# Reshaping a minibinder for a NifB/NifX family protein

The target is a NifB/NifX family molybdenum-iron cluster-binding protein from an unclassified Butyrivibrio, possibly a single domain of it: MSYLIAVATSDGEIIDTHFGHADSFLILEVDEDGNYEEIEERDVRSACGGGEDCVRCSGSIMNDVAENLKDVDFVLCARSGPHAEEVLRRYGIAILDVIMPIDKAVPKIHKFRERYRTNVLI

The starting design is a 73-residue helical minibinder: HDNFTMKEKIAIVMIFFAHFPGGEELMVELLKEYLQLPDDATEKDIDDNLNRFFNRYRDRFLAGYEQWKRENQ

Predicted structure:
């Protein structure tokens, strides 16, 4: 019943980093009660090269990052792009571009999962 | 029936998210909206968000629901 969230963060507190510029992701494990802990930091190669222009993103590095994160249900980052969203969708990973504190985002994600669980009786 | 309870709307969107093409993308859209609600959002605010979302994609949700009912009789 636990699940994993990967966070692109520079300080471990705020979701503040662009997906393609991240060279590591903080991995959180969330239990069935919505409590979470940081279990590791995964190193990746940055998929988008220098500058603010994400036009020069490496598709092969993007795929490698997605493969590294394939056990994760959610990726939280400050910004993504349609390419990153498409790649991660193929791995079943929901990417969420939002700038907010991690300790606010994770409880909301948990409550959302509780509210919208499968096994509906109508 | 166009007058669904909140519980029924939740069920209908969940059926679509789980069983129909495009469901994951719509789930992500709803979740992003949910994350952006104010910290002091009430249950009414949460319900209002779902109502707006349900109405935005009403035809798709209801078509999926009717198909699901036929297949699960």
């Amino acid at each position: 019943m636990s699940y994993l969230i990967a966070v692109a963060t520079s300080d471990g507190e705020i979701i503040d980093t662009h997906f393609g510029h991240a060279d590591s992701f903080l991995i959180l494990e969330v239990d069935e009660d919505g409590n979470y802990e940081e279990i590791e930091e995964r190193d990746v190669r940055s998929a988008c090269g220098g500058g603010e222009d994400c036009v020069r993103c490496s598709g092969s590095i993007m795929n490698d990052v997605a493969e590294n994160l394939k056990d994760v249900d959610f990726v939280l980052c400050a910004r993504s792009g349609p390419h990153a969203e498409e790649v991660l969708r193929r791995y079943g990973i929901a990417i969420l571009d939002v700038i907010m504190p991690i300790d606010k985002a994770v409880p909301k994600i948990h409550k959302f999962r509780e509210r919208y669980r499968t096994n509906v009786l109508i | 029936h166009d007058n669904f309870t909140m519980k029924e709307k939740i069920a209908i969107v969940m059926i679509f998210f789980a069983h129909f093409p495009g469901g994951e993308e719509l789930m992500v859209e709803l979740l992003k909206e949910y994350l952006q609600l104010p910290d002091d959002a009430t249950e009414k605010d949460i319900d209002d968000n779902l109502n707006r979302f349900f109405n935005r994609y009403r035809d798709r949700f209801l078509a999926g629901y009717e198909q699901w009912k036929r297949e699960n009789q």

The target's site combines hydrophobic strand residues (F74, A94, L96, V98) with a helix carrying I109, F112, Y116 and the basic residues K104, K108, K111 and R115. The binder lays its second helix across this surface, flanked by its first and third. Below, residues numbered up to 73 are the binder's, and higher numbers are the target's.

All structures and effects here come from computer prediction, and none is measured. Each round starts from the baseline, the best design so far, and is compared with it.

## Round 1: A11I and V13R

How does this variant stack up against the baseline in predicted binding? Far behind it.

In the first helix, A11 rests against the target's I122 and V13 against its Y116. Neither replacement holds a steady contact, and I10 and M14 also lose Y116. Added bulk or charge may dislodge this helix, though the two changes cannot be separated.

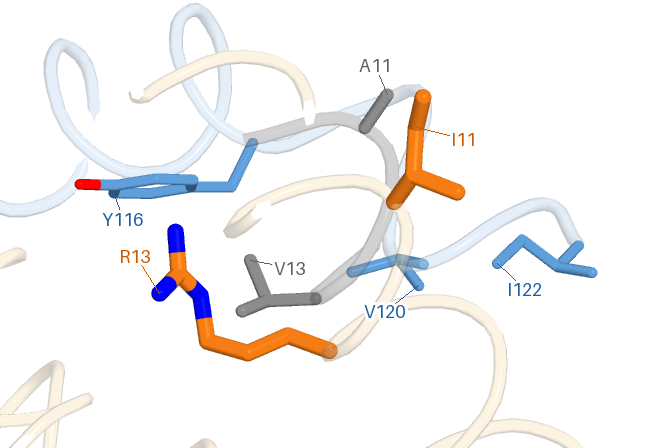
V13R and A11I near the target's Y116, V120 and I122, with old side chains gray, new ones orange and target residues blue. Only one of the repeated predictions is pictured each time, with dashes for its possible hydrogen bonds; a bond that most other predictions lack is treated as absent in the text.

## Round 2: L30M and E43L

Is this variant predicted to outperform the baseline? No, it underperforms.

M30, in the second helix, keeps leucine's contacts with the target's F112 and Y116. In the third helix, E43 only grazes K111 and R115, and L43 finds no steady partner. A more flexible side chain at 30 or the loss of an acid near basic residues could be responsible.

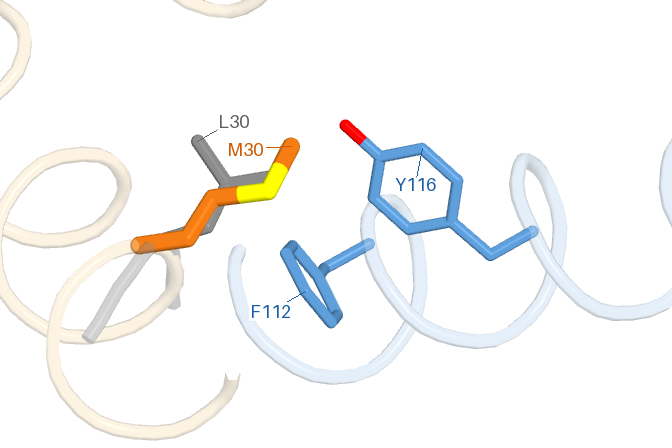
L30M beside the target's F112 and Y116.

## Round 3: L30F and L35Y

Is predicted binding up, down or flat? Sharply down.

F30 retains the target's F112 and Y116. At the end of the second helix, Y35 adds contacts with L96 and I109 and hydrogen-bonds to the backbone of A105. However, M27 loses F112, and K32 loses L96 and its salt bridge to D97. The larger rings may shift the helix.

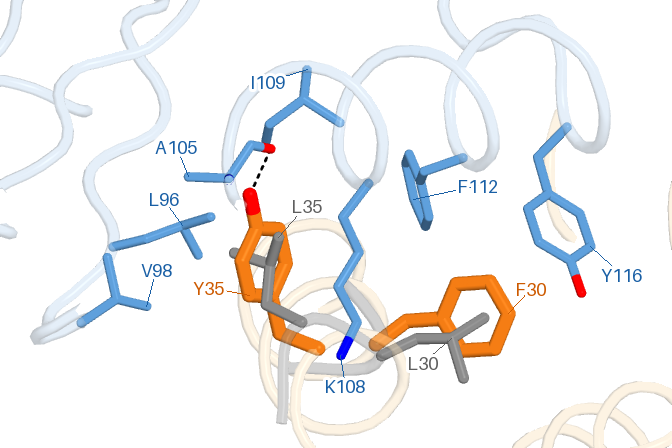
L35Y and L30F with the target's L96, V98, A105, K108, I109, F112 and Y116.

## Round 4: L31F

Is L31F tolerated without loss of predicted affinity? No, the loss is large.

L31 sits mid-helix among the target's F74, L96, I109 and F112. Phenylalanine reaches the same residues, but M27 loses F112 and L35 loses M100 and A105. The pocket seems sized for leucine, with a ring propping its neighbours away.

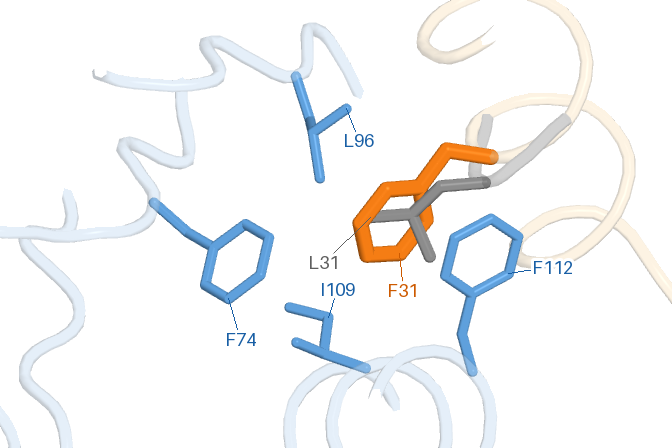
L31F among the target's F74, L96, I109 and F112.

## Round 5: I46Y

How would you characterise the effect of I46Y? Favourable: predicted binding improves.

In the third helix, I46 lies against the target's R115. Tyrosine spans both K111 and R115, and Y34 gains R115 too, although Y34 and L35 give up contacts with K108. An aromatic face plausibly suits these long, positively charged side chains. I46Y joins the baseline.

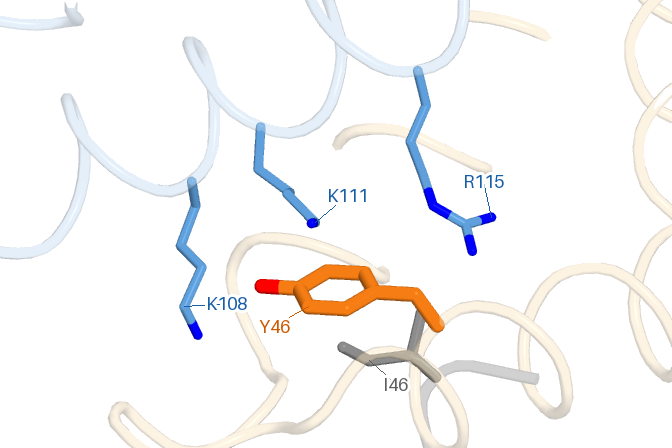
I46Y near the target's K108, K111 and R115.

## Round 6: M14F and Y46I

Where does this variant stand against the baseline in modelled binding? Behind it.

F14 extends the first helix's reach from the target's Y116 to F112, R115 and V120. Meanwhile, I46 only brushes K111 and R115, and Y34 loses R115. Undoing round 5 could explain the drop, so phenylalanine's own effect remains unclear.

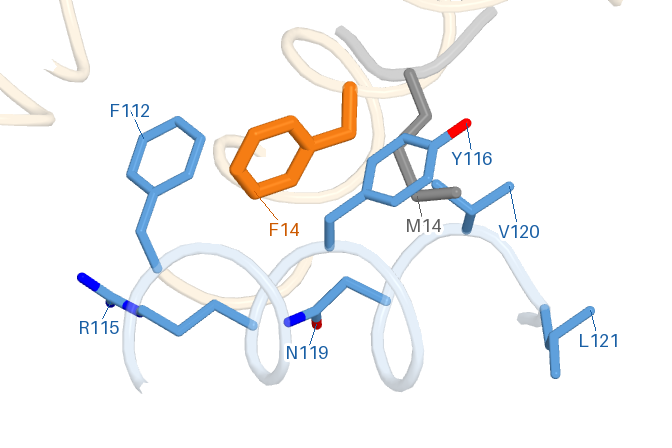
M14F near the target's F112, R115, Y116 and V120.

## Round 7: E24Q and L37F

Does this variant outperform the baseline? Yes, it is predicted to bind better.

Q24, in the second helix, keeps glutamate's contact with the target's R89 and adds a hydrogen bond to the backbone of I93. An amide can donate such a bond, which a carboxylate cannot. In the following loop, F37 keeps the same backbone bond to K108. The new bond is a plausible cause, but neither change is tested alone. Both carry forward.

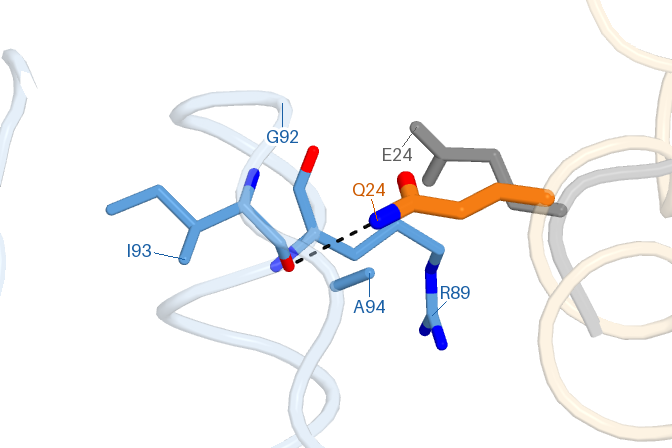
E24Q beside the target's R89, G92, I93 and A94.

## Round 8: K32Q and P38K

Does modelled binding go up, go down or stay flat? It goes up.

Like lysine, Q32 in the second helix leans on the target's L96, and it adds a hydrogen bond to the backbone of D97. Loop position 38 only skims K108, before and after. Anchoring to the strand may help, though replacing proline could also relax the loop. Both changes enter the baseline.

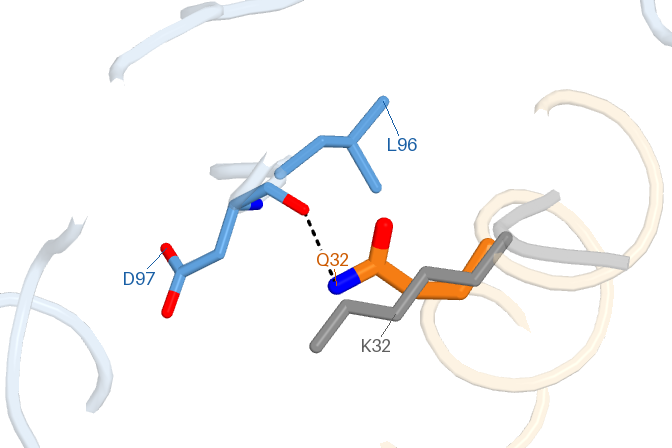
K32Q beside the target's L96 and D97.

## Round 9: M14V and E25R

Are these changes tolerated? Yes, predicted affinity is about unchanged.

V14 keeps the target's Y116 and trades R117 for V120. In the second helix, R25 still touches R89 but replaces a salt bridge with neighbouring positive charges. That bridge may matter little, or valine may offset its loss. Neither change is kept.

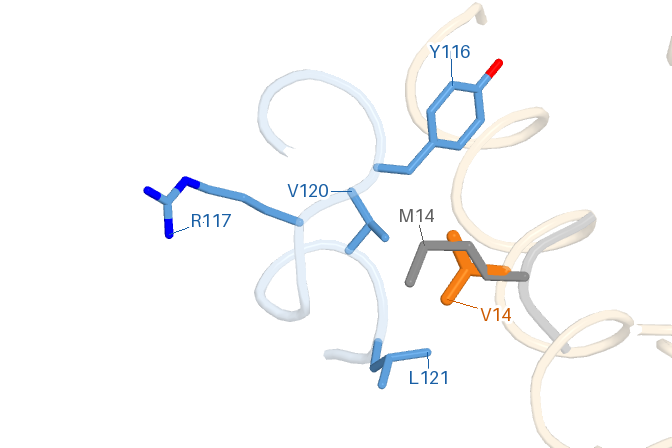
M14V near the target's Y116, R117 and V120.

## Round 10: F20Y and Y46K

What is the effect on binding? Unfavourable: it is predicted to suffer.

Loop position 20 has no lasting target contact with either ring. K46 makes a backbone hydrogen bond with the target's R115 but loses tyrosine's packing against K111 and R115, while Y34 lets go of R115. A positive charge in place of the ring probably suits this basic patch poorly.

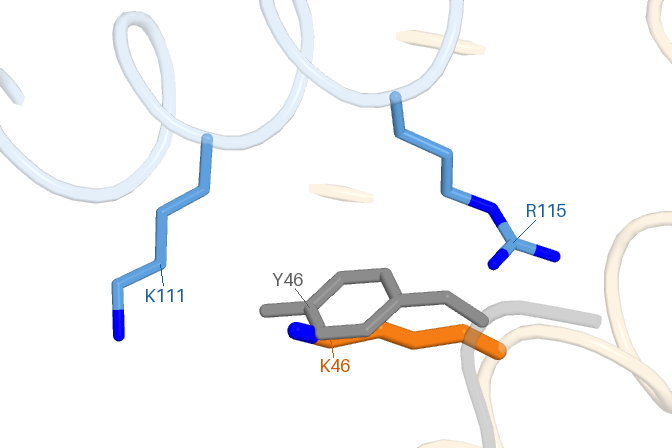
Y46K beside the target's K111 and R115.

## Round 11: I10V and L35F

How does this variant compare with the baseline in predicted binding? Roughly level.

In the first helix, V10 keeps the target's Y116 but loses V120. F35 retains leucine's partners, L96, V98, A105 and I109, and adds M100 and K108. The pocket appears to accept a ring, although opposing effects could be cancelling. The baseline stays.

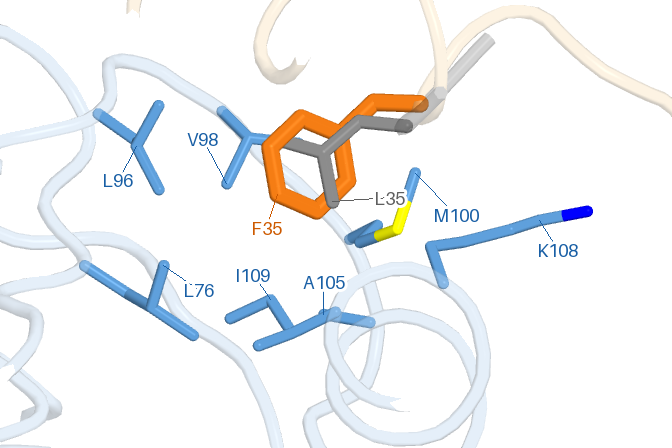
L35F among the target's L96, V98, M100, A105, K108 and I109.

## Round 12: Y34W

Is the Y34W variant expected to beat the baseline at binding? No, it falls short.

From the second helix, Y34 contacts the target's K111, F112, R115 and Y116 and hydrogen-bonds to R115. Tryptophan loses that bond and Y116, while Y46 slips off R115. Tyrosine's size and hydroxyl seem to organise this cluster.

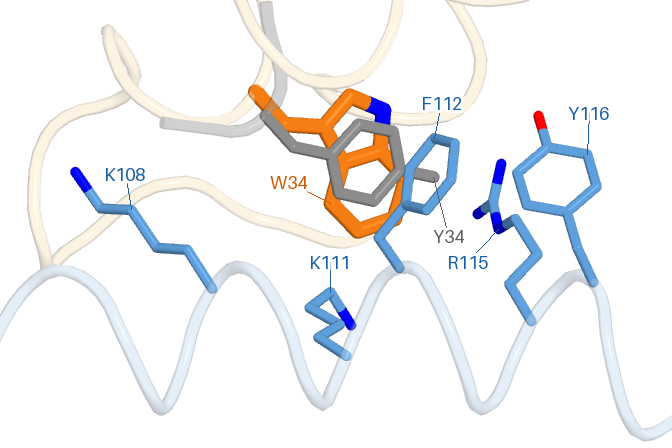
Y34W among the target's K111, F112, R115 and Y116.

## Round 13: F37L and Y46E

Up, down or flat for predicted binding? Down.

L37 preserves the backbone bond to the target's K108. E46 forms salt bridges with K111 and R115, but the ring's packing goes, as does Y34's hydrogen bond to R115. Opposite charge may be a poor substitute for an aromatic surface, though reverting position 37 could also contribute.

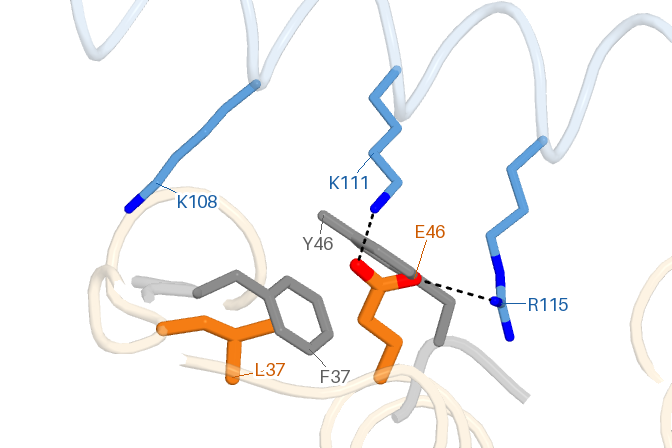
Y46E and F37L near the target's K108, K111 and R115.

## Round 14: D47E

Can the binder take D47E without losing affinity? No, the model predicts a loss.

D47, in the third helix, forms a salt bridge with the target's R115. Glutamate has the same charge but hardly reaches a contact, and Y34 and Y46 both lose their packing against R115. The shorter acid probably holds the arginine where the rings can meet it.

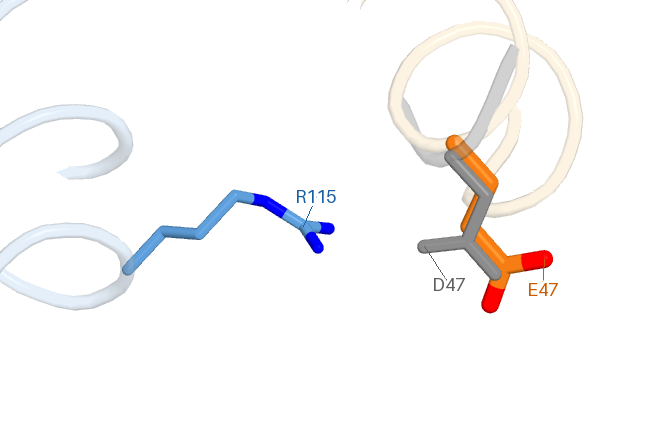
D47E beside the target's R115.

## Round 15: L35Y

How does L35Y alone affect binding? Very unfavourably: predicted binding falls steeply.

Y35 hydrogen-bonds to the backbone of the target's A105, as in round 3, but here it loses leucine's contacts with L96 and I109. D39's salt bridge to K108 also breaks. Since the phenylalanine variant holds level, the hydroxyl is the likely problem, perhaps by forcing an awkward fit in a hydrophobic pocket.

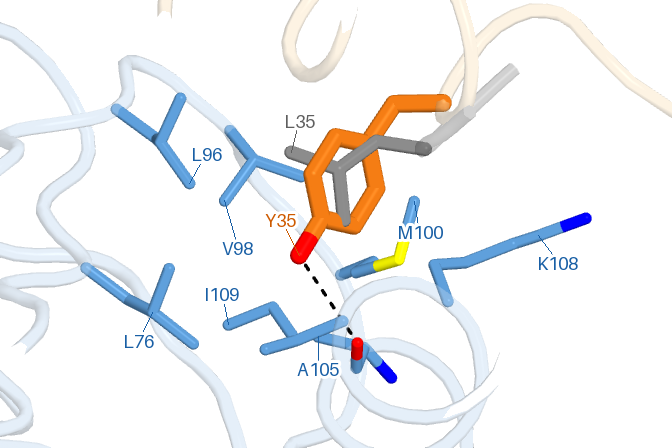
L35Y among the target's L96, V98, M100, A105, K108 and I109.

## Round 16: V28A and Q32E

How does this variant stack up against the baseline? Behind it in predicted binding.

Shrinking V28 in the second helix removes its contact with the target's A94. E32 keeps L96 and the backbone bond to D97, but brings a negative charge near that aspartate. Q24's bond to I93 and E25's bridge to R89 also disappear. Either lost packing or repulsion could loosen the hold on the strand.

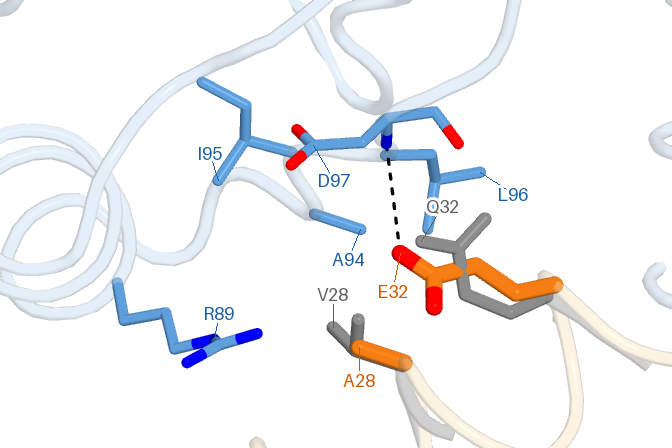
Q32E and V28A near the target's R89, A94, L96 and D97.

## Round 17: E43Y

Does the E43Y variant outperform the baseline in modelled binding? No, it does worse.

In this baseline, E43 forms salt bridges with the target's K111 and R115. Tyrosine only brushes K111, and Y34 and Y46 lose their packing against R115. Like D47, this acid appears to position the arginine.

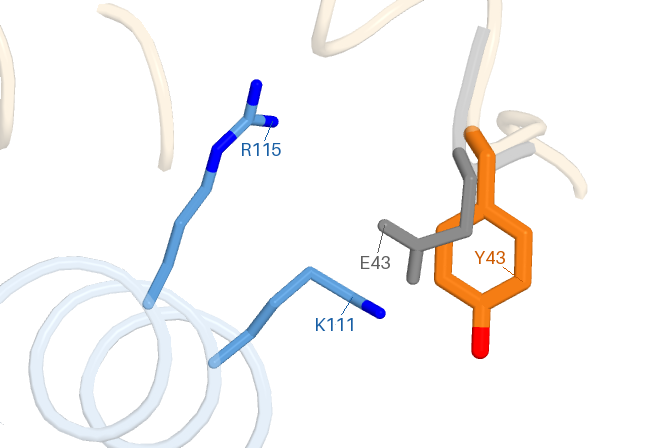
E43Y near the target's K111 and R115.

## Round 18: L30M and D39W

Does predicted binding rise, fall or hold? It falls.

M30 again keeps the target's F112 and Y116. In the loop, W39 gives up aspartate's salt bridges to K104 and K108 and makes only glancing contact with K108. Those lost bridges are a likely cost, but L30M appears in round 2's decline as well and is never tested alone.

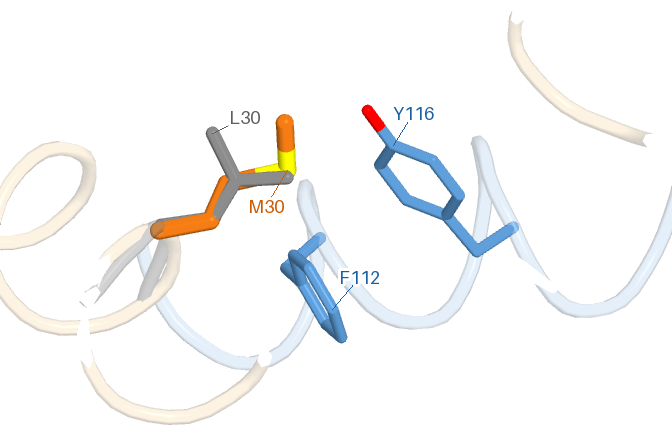
L30M against the target's F112 and Y116.

## The final design

The best design overall is the baseline from round 8: HDNFTMKEKIAIVMIFFAHFPGGQELMVELLQEYLQFKDDATEKDYDDNLNRFFNRYRDRFLAGYEQWKRENQ

It carries E24Q, K32Q, L37F, P38K and I46Y. It is predicted to bind far better than the starting design, and its interface is modelled with confidence.

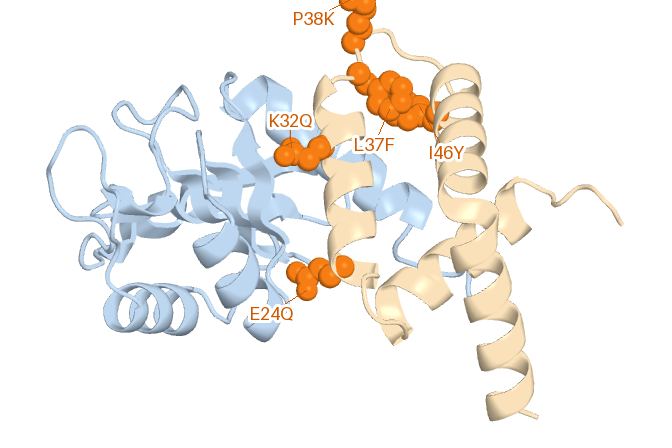
The final complex, with the target pale blue, the binder pale orange and side chains that differ from the start as orange spheres.

## What this target wants

The predictions favour a hydrophobic centre on the binder's second helix, with L31 and L35 against the target's strand and helix, and L30 against F112 and Y116. Avoid phenylalanine at 31 and tyrosine at 35. Phenylalanine at 35 appears acceptable.

Around the target's K111 and R115, they favour tyrosines at 34 and 46, supported by glutamate at 43 and aspartate at 47. Avoid a larger ring at 34, a ring at 43 or a longer acid at 47. Every variant that replaces Y46 also fares worse.

The remaining preferences rest on paired changes and are less certain. The predictions favour glutamines at 24 and 32 for bonding to the target's backbone, valine at 28 against A94, aspartate at 39 facing K104 and K108, and small nonpolar residues at 11 and 13. Throughout, they favour side chains that fit while leaving their neighbours' contacts intact.